The target is a dinitrogenase iron-molybdenum cofactor biosynthesis domain-containing protein from Ancylomarina, possibly just one domain of it.

Target sequence: MIAAIPVMSDTNEAQLSSKFARSPYFVLVDKSKKVYRFVKNPFANDEKGVGPKILTLLCQDNGVDAFIAFELGLKLQQLAKAKGLQFIILNENKKQLSDILKLMGID

Starting design, a 64-residue minibinder: QYSSMEKLFFFFTEKYPDLGPLPLFQNPEVKYITVEELEEIKKKHPEYKEAIEDAIEFVKEENQ

In silico complex, binder last:
């Protein structure tokens, strides 16, 4: 599993972004290799068409097969369902990146 | 008896760190799952039988 997590900054103490497609950064977590990396979102401020661009960046270019977030916009959900992605919607908005990484067994 | 999909995800990642993609996480509108729904998924996906049985026990223990 390679999961994408939308984050406000590129640090382990980052808060999750409430916006997936317009998140400033993503964390790409490789669960089987137990590694992660930050990716800056070049489309965060685009006027339109951000959803398809994010899916290309995350899924096609980086092999992401799961999204972990507090929420996911309906348009992006519809596009991502067609690709057979996994969705983990967090029920509490107090978790920061380090909490999620620890729960996933990643440092 | 039921649990949240969030709790189930972290249960699976802790106990089955090498388990592949699970079909139960393909619908973002589903936030909670019942024991009955887990039993149905177990029948459809025998390759995940052991993991789903442990998840059912986890859900039952949390509801006691």
């Amino acid at each position: 599993m390679i999961a994408a997590i939308p984050v406000m900054s590129d640090t382990n103490e980052a808060q999750l972004s409430s916006k997936f497609a317009r998140s400033p950064y993503f964390v790409l977590v490789d669960k089987s290799k137990k590694v992660y990396r930050f990716v800056k979102n070049p489309f965060a401020n685009d006027e339109k068409g951000v959803g398809p661009k994010i899916l290309t960046l995350l899924c096609q270019d980086n092999g992401v097969d799961a999204f972990i977030a507090f929420e996911l916009g309906l348009k992006l959900q519809q596009l991502a369902k067609a690709k057979g992605l996994q969705f983990i919607i967090l029920n509490e908005n107090k978790k920061q990146l380090s909490d999620i990484l620890k729960l996933m067994g990643i440092d | 008896q039921y649990s949240s999909m969030e709790k189930l995800f972290f249960f699976f990642t802790e106990k089955y760190p090498d388990l592949g993609p699970l079909p139960l996480f393909q619908n973002p509108e589903v936030k909670y799952i019942t024991v009955e729904e887990l039993e149905e998924i177990k029948k459809k996906h025998p390759e995940y039988k052991e993991a789903i049985e442990d998840a059912i026990e986890f859900v039952k223990e949390e509801n006691q």

The target's site combines a hydrophobic patch (Met1, Ile68, Ile88, Leu90, Ile100, Leu103, Met104) with a strand running from Gln86 to Ile89. The binder's first helix covers the patch, and a loop follows the strand. All structures and binding outcomes here are computed, and none has been tested by experiment.

Each trial mutates the parent, the best design so far. Mutated residues are always the binder's, and the partners they touch are the target's.

## Trial 1

What happens with glutamate 6 to tryptophan, glutamate 14 to arginine and alanine 55 to glycine? In the first helix, Glu6 touches Leu90, hydrogen-bonds to Asn91's backbone and forms a salt bridge with Lys95. Glu14 and the third helix's Ala55 have no regular partners.

Prediction: The modelled interface is essentially unchanged, and the parent stays. Trp6 lies against Leu90, Glu92 and Lys95, while Arg14 reaches Leu103 and hydrogen-bonds to Lys102's backbone. Losing the salt bridge, or loosening a helix with glycine, may offset these gains.

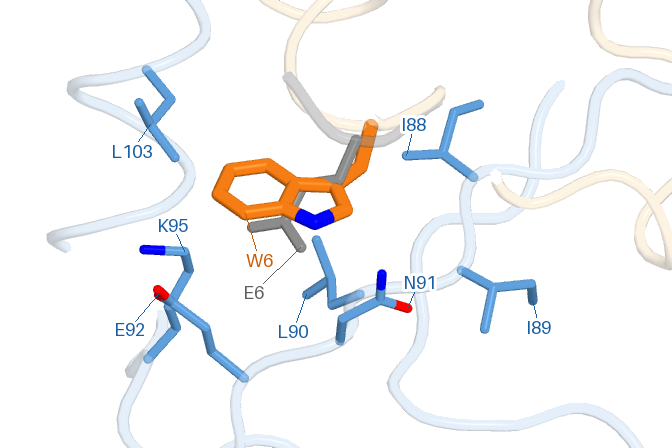
Glutamate 6 to tryptophan near Leu90, Glu92 and Lys95, with the old side chain gray, the new one orange and target residues blue. These views use one predicted model apiece and draw its polar contacts as dashes; the discussion ignores those that don't recur across predictions.

## Trial 2

How does the loop respond to phenylalanine 25 to alanine, proline 28 to tyrosine and glutamate 29 to leucine? Phe25 touches Gln86 and pairs backbones with Phe87. Pro28 rests against Gln77, Lys81, Phe87 and Ile89, and Glu29 grazes Gln77.

Prediction: Predicted affinity falls sharply, and the binder cannot be placed reliably. Removing both an aromatic ring and a rigid proline may undo the loop's shape.

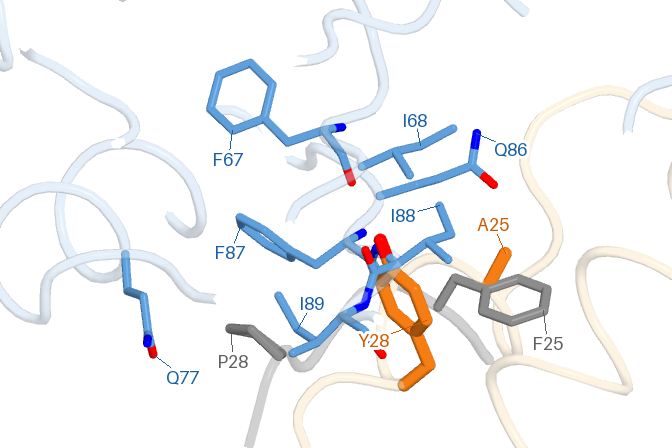
Proline 28 to tyrosine and phenylalanine 25 to alanine, overlaid on the parent's pose near Gln77, Gln86 and Phe87.

## Trial 3

What about proline 17 to valine, leucine 22 to methionine and phenylalanine 25 to leucine? Pro17's backbone hydrogen-bonds to Lys31, Leu22 brushes Gln86, and Phe25 meets Gln86 and Phe87.

Prediction: The modelled interaction gets much weaker, with no dependable pose. All three loop positions stay hydrophobic, suggesting that shape matters as well as greasiness.

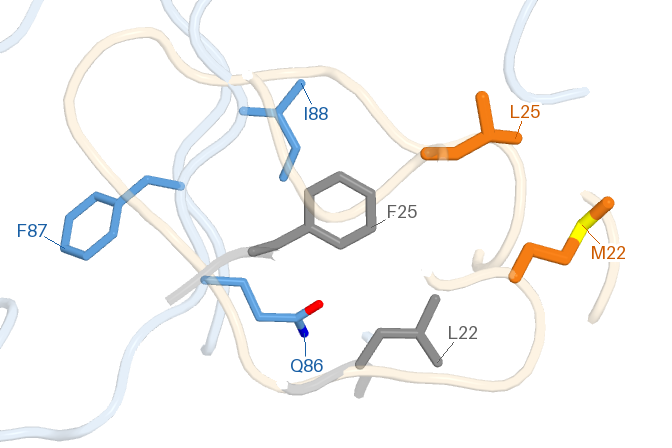
Phenylalanine 25 to leucine and leucine 22 to methionine, overlaid on the parent's pose beside Gln86, Phe87 and Ile88.

## Trial 4

What follows from leucine 19 to aspartate, asparagine 27 to aspartate and proline 28 to phenylalanine? Leu19 grazes Lys31, Asn27 grazes Lys81 and Phe87, and Pro28 sits against Gln77, Lys81, Phe87 and Ile89.

Prediction: This variant comes out behind in the prediction, its placement uncertain. Nearby target lysines might suit aspartates, but a bulky ring may fit poorly in the compact proline's place.

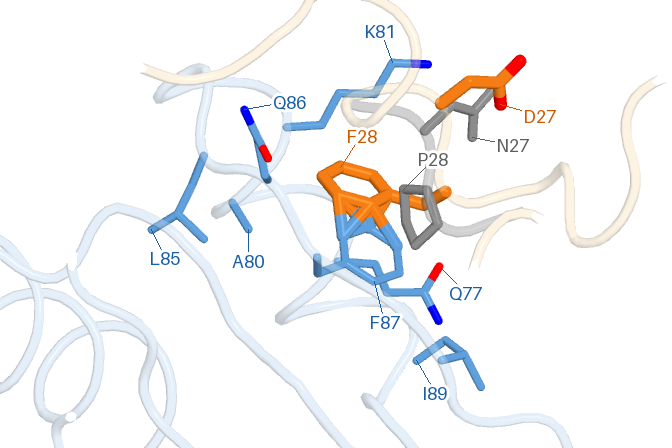
Proline 28 to phenylalanine and asparagine 27 to aspartate near Gln77, Lys81 and Phe87.

## Trial 5

How do glutamate 6 to tryptophan, threonine 13 to valine and glutamate 14 to arginine fare together? Glu6 engages Leu90, Asn91 and Lys95, Thr13 touches Lys31, and Glu14 has no regular partner.

Prediction: The modelled interface improves, and this becomes the parent. Trp6 and Arg14 make their trial 1 contacts, with Trp6 also hydrogen-bonding to Asn91. Val13 keeps Lys31 and adds Met1 and Met104, plausibly because a methyl suits the methionines better than threonine's hydroxyl. Gly55 is also absent this time, so valine's contribution is not isolated.

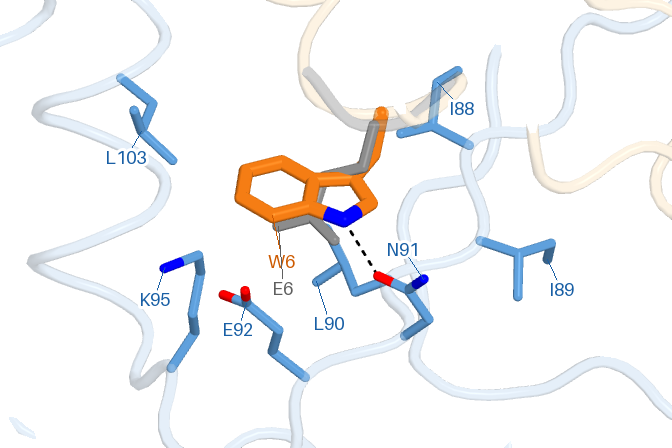
Glutamate 6 to tryptophan beside Leu90, Asn91, Glu92 and Lys95.

## Trial 6

What is the effect of phenylalanine 9 to tryptophan, phenylalanine 25 to isoleucine and tyrosine 32 to isoleucine? Phe9 touches Met1 and Ile88 from the helix, Phe25 meets Gln86 and Phe87, and Tyr32, in a strand, hydrogen-bonds to Asn91.

Prediction: These mutations are expected to hurt badly. Trp9 adds Ile68 and a hydrogen bond to Gln86, but Ile25 and Ile32 disengage, and Gln26 loses Gly84. The loop's loosened hold probably outweighs anything the larger ring adds.

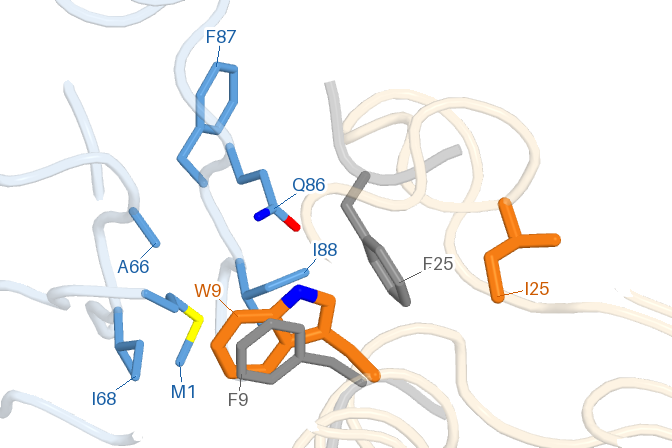
Phenylalanine 9 to tryptophan and phenylalanine 25 to isoleucine near Met1, Ile68, Gln86 and Phe87.

## Trial 7

What comes of arginine 14 to glycine, leucine 22 to isoleucine and phenylalanine 25 to valine? Arg14 contacts Lys102's backbone and Leu103, Leu22 brushes Gln86, and Phe25 meets Gln86 and Phe87.

Prediction: Predicted affinity falls steeply, and no trustworthy pose emerges. Glycine removes arginine's reach and may weaken the helix, while the branched replacements may distort the loop.

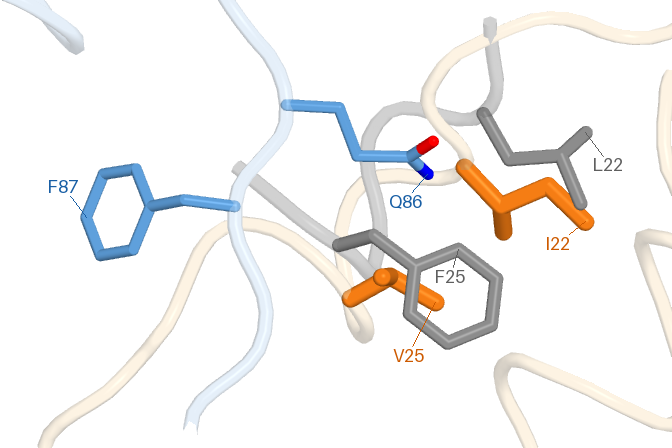
Phenylalanine 25 to valine and leucine 22 to isoleucine beside Gln86 and Phe87.

## Trial 8

What do serine 4 to lysine and methionine 5 to leucine do? Just before the first helix, Ser4 skims Asn91; Met5 has no regular partner.

Prediction: Predicted affinity holds about level, so the parent stays. Lys4 leans on Asn91 and Leu5 stays clear of the target. Phe10 gains Ile88 while Gln26 loses its packing with Gly84, perhaps an even trade.

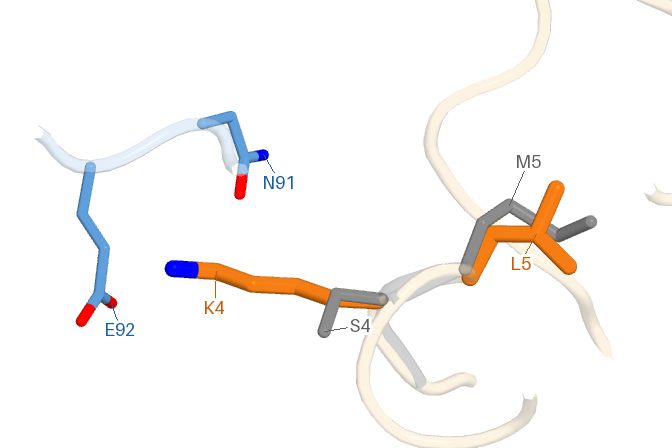
Serine 4 to lysine and methionine 5 to leucine near Asn91 and Glu92.

## Trial 9

What if isoleucine 41 to phenylalanine joins serine 4 to lysine and methionine 5 to leucine? Ser4 skims Asn91, while Met5 and the second helix's Ile41 lack regular partners.

Prediction: The modelled interaction gets stronger, and all three carry forward. Lys4 touches Asn91 and forms a salt bridge with Glu92, Leu22's backbone hydrogen-bonds to Gln86, and the binder's Lys31 reaches Ile89. Phe41 is the only difference from trial 8, yet it stays off the target, so it may act through the binder's own packing.

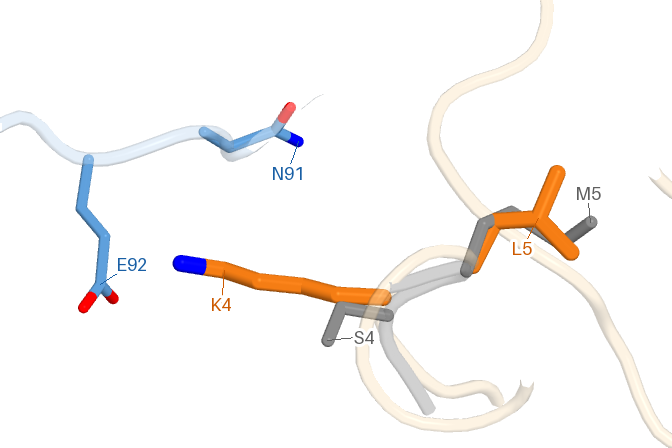
Serine 4 to lysine and methionine 5 to leucine beside Asn91 and Glu92.

## Trial 10

How does the loop take glutamine 26 to asparagine and glutamate 29 to glutamine? Gln26 touches Gly84 and hydrogen-bonds to its backbone, and Glu29 grazes Gln77.

Prediction: The modelled interface deteriorates. Asn26 hydrogen-bonds with Lys81, Leu85 and Phe87 instead of Gly84, and Gln29 drifts clear. Pro21 loses Gln86, Phe10 loses Ile88 and Lys4 loses Asn91. The shorter side chain may win its new bonds at the expense of the wider fit.

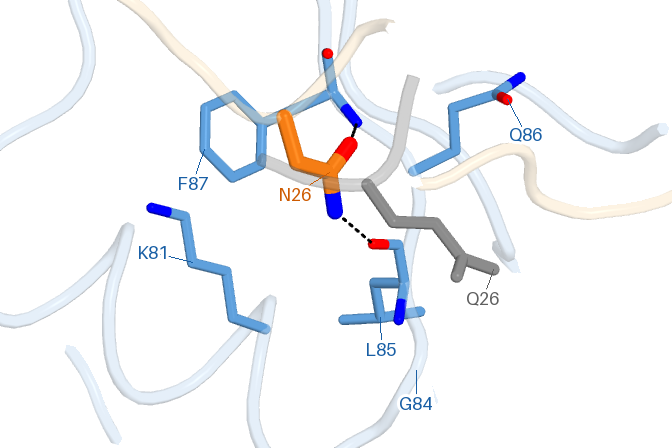
Glutamine 26 to asparagine near Lys81, Gly84, Leu85 and Phe87.

## Trial 11

What results from phenylalanine 10 to isoleucine, valine 13 to leucine and proline 17 to alanine? Phe10 sits among Ile68, Ile88, Ile100, Leu103 and Met104. Val13 touches Met1, Lys31 and Met104, and Pro17 brushes Lys31.

Prediction: The variant comes out far behind in the prediction, without a reliable placement. Isoleucine probably underfills the space that the ring occupies, though the other mutations may contribute.

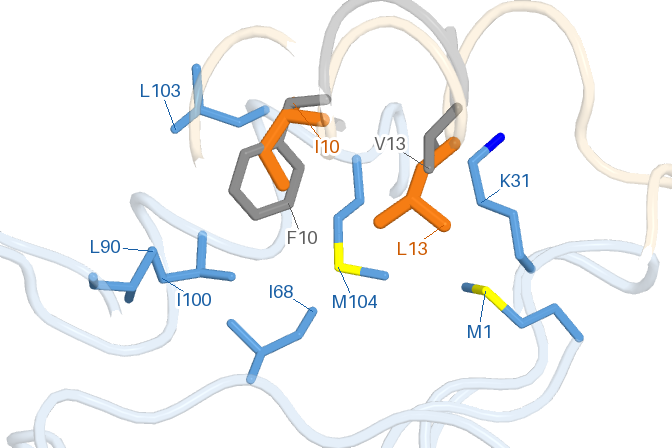
Phenylalanine 10 to isoleucine and valine 13 to leucine among Met1, Ile68, Ile100, Leu103 and Met104.

## Trial 12

What happens with asparagine 27 to glycine and lysine 31 to histidine? Asn27 grazes Lys81 and Phe87, and the binder's Lys31, also in the loop, lies against Ile89.

Prediction: Predicted affinity falls, and the binder shifts position. Gly27 pairs its backbone with Phe87 and Ile89, but His31 disengages and Trp6 loses Leu90 and Lys95. Glycine's flexibility may allow a pairing that displaces the helix.

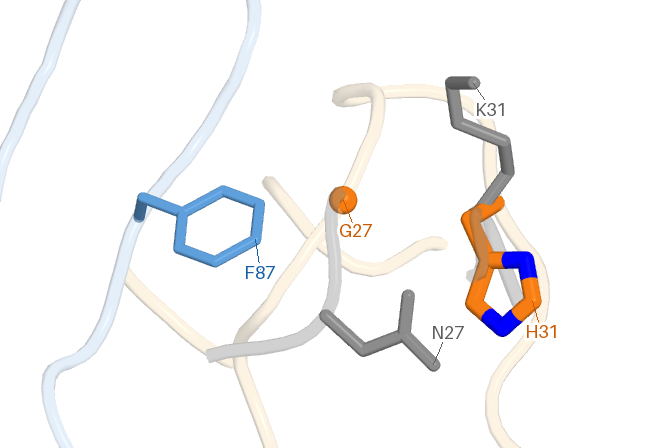
Asparagine 27 to glycine and lysine 31 to histidine near Phe87, with the parent overlaid on the new pose.

## Trial 13

How do phenylalanine 9 to alanine and valine 30 to lysine fare? Phe9 touches Met1 and Ile88, while Val30, in the loop, has no regular partner.

Prediction: The pair is expected to help and becomes the parent. Ala9 keeps only Ile88, Lys30 stays clear, and Trp6 gains a hydrogen bond to Leu90's backbone. Phe25 no longer rests on Gln86 but keeps its backbone pairing. A small, helix-favoring residue may let the helix settle better, although neither mutation is tested alone.

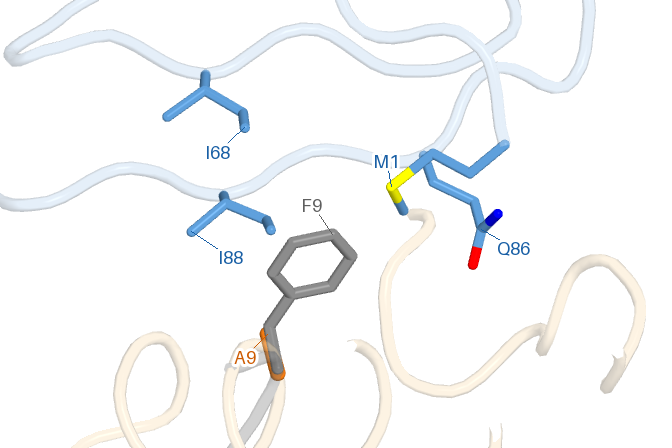
Phenylalanine 9 to alanine near Met1, Ile68, Gln86 and Ile88.

## Trial 14

What about leucine 22 to asparagine and phenylalanine 25 to serine? Both residues now bond through their backbones, Leu22 to Gln86 and Phe25 to Phe87.

Prediction: The modelled interaction gets far weaker, leaving the pose unresolved. The new residues have the same backbone groups, so the hydrophobic side chains probably serve to hold those groups in position.

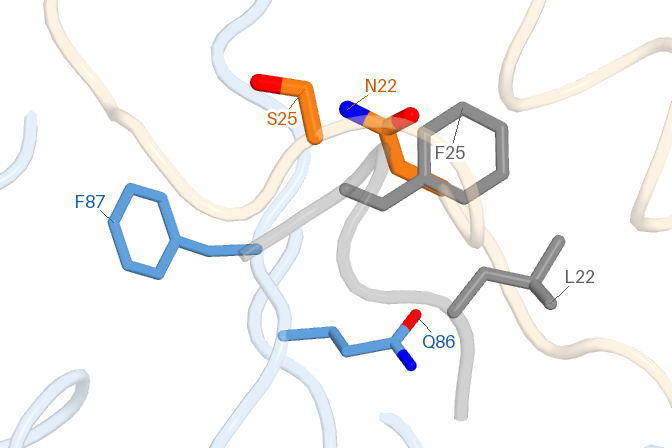
Phenylalanine 25 to serine and leucine 22 to asparagine beside Gln86 and Phe87.

## Trial 15

What follows from phenylalanine 25 to glycine, glutamine 26 to asparagine and glutamate 29 to threonine? Phe25 pairs with Phe87, Gln26 hydrogen-bonds to Gly84's backbone, and Glu29 grazes Gln77.

Prediction: The modelled interface deteriorates greatly. Asn26 moves to Leu85, Gln86 and Phe87, but Gly25 and Thr29 lose touch with the target, and Pro28 loses Lys81. Without the ring, the loop may be too loose to keep its pairing.

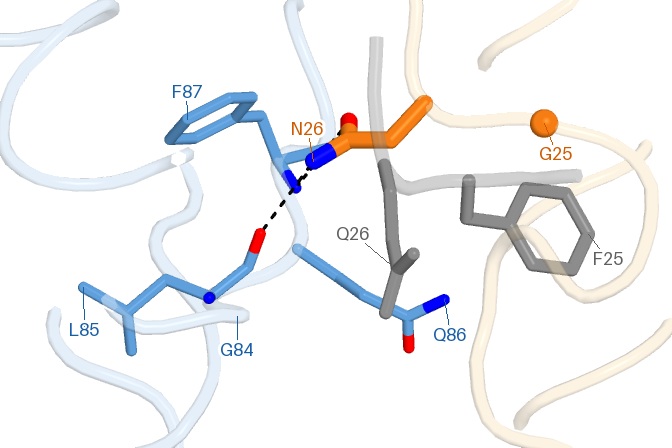
Glutamine 26 to asparagine and phenylalanine 25 to glycine along Gly84, Leu85, Gln86 and Phe87.

## Trial 16

How does the helix respond to tryptophan 6 to tyrosine, phenylalanine 10 to valine and arginine 14 to threonine? Trp6 engages Leu90 and Lys95, Phe10 covers most of the hydrophobic patch, and Arg14 reaches Lys102 and Leu103.

Prediction: Predicted affinity falls a long way, with no convincing pose. Every replacement is smaller, which probably leaves the patch poorly covered.

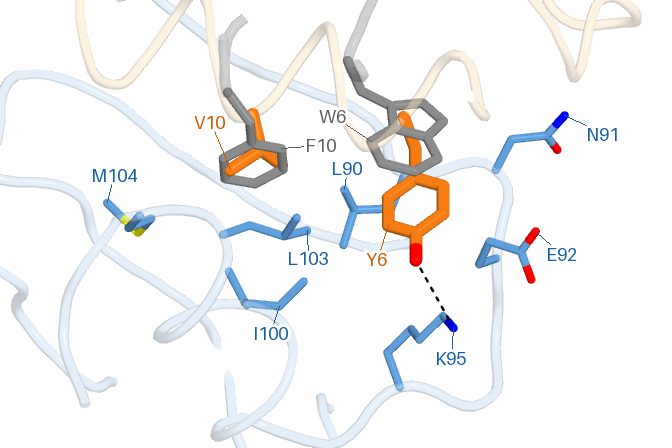
Tryptophan 6 to tyrosine and phenylalanine 10 to valine near Leu90, Lys95, Ile100, Leu103 and Met104.

## Trial 17

What is the effect of tryptophan 6 to phenylalanine, proline 21 to serine and glutamate 29 to aspartate? Trp6 lies against Leu90 and Lys95 and hydrogen-bonds to Leu90's backbone. Pro21 touches Gln86, and Glu29 grazes Gln77.

Prediction: The set is expected to hurt severely, and the binder's position is uncertain. Phenylalanine lacks tryptophan's hydrogen-bonding ring nitrogen, and serine may relax the loop.

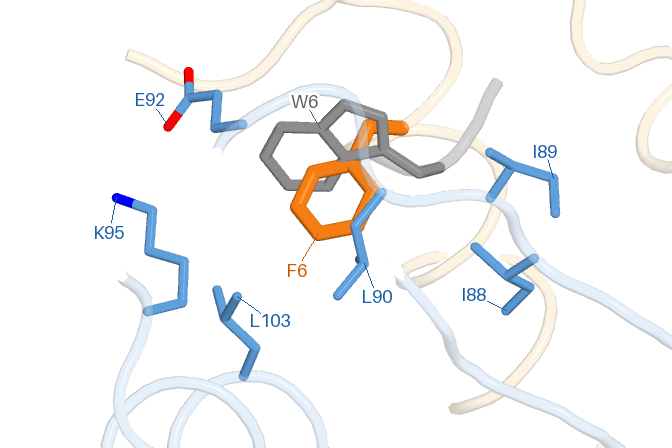
Tryptophan 6 to phenylalanine near Leu90, Glu92 and Lys95.

## Trial 18

What comes of tryptophan 6 to arginine, alanine 9 to isoleucine and glutamate 29 to isoleucine? Trp6 engages Leu90 and Lys95, Ala9 touches Ile88, and Glu29 grazes Gln77.

Prediction: The modelled interaction gets much weaker, and no pose is credible. Arginine may be repelled by Lys95, and branched isoleucine may suit the helix less than alanine.

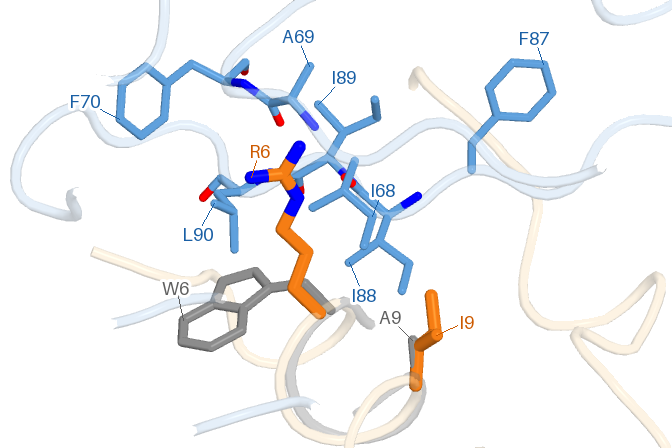
Tryptophan 6 to arginine and alanine 9 to isoleucine, overlaid on the parent's pose near Ile68, Ile88 and Leu90.

## What the target favors

The best design comes from trial 13 and includes the mutations of trials 5 and 9. It comes out far ahead of the start in the prediction, with a confidently modelled interface.

Final sequence: QYSKLWKLAFFFVRKYPDLGPLPLFQNPEKKYITVEELEEFKKKHPEYKEAIEDAIEFVKEENQ

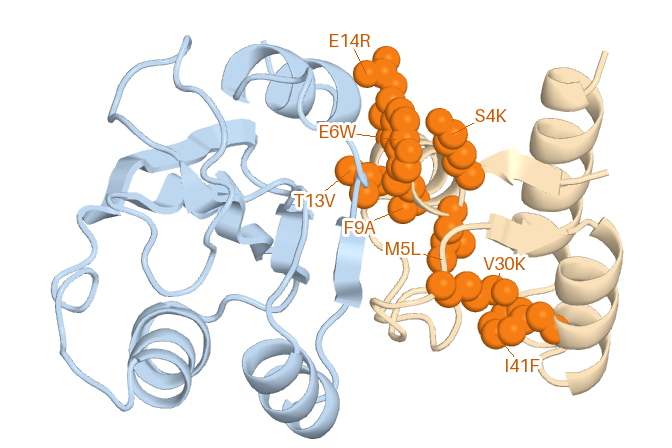
The final complex, with the target pale blue, the binder pale orange and side chains that differ from the start as orange spheres.

On the binder's helix, the predictions favor Phe10 in the hydrophobic patch, Trp6 against Leu90 and Lys95, compact Val13 beside Met1 and Met104, and long Arg14 reaching Lys102's backbone. Alanine suffices at position 9. Away from the target, Phe41 is expected to help alongside Lys4 and Leu5.

Along the target's strand, they favor a well-shaped loop: hydrophobic Leu22 and aromatic Phe25 presenting their backbones to Gln86 and Phe87, Gln26 reaching Gly84, and prolines at 21 and 28.

The predictions argue against replacing Phe25, shrinking Phe10 or Trp6, and pursuing extra loop hydrogen bonds that disturb the overall fit. These mutations always come with others, so the case against any single one remains an inference.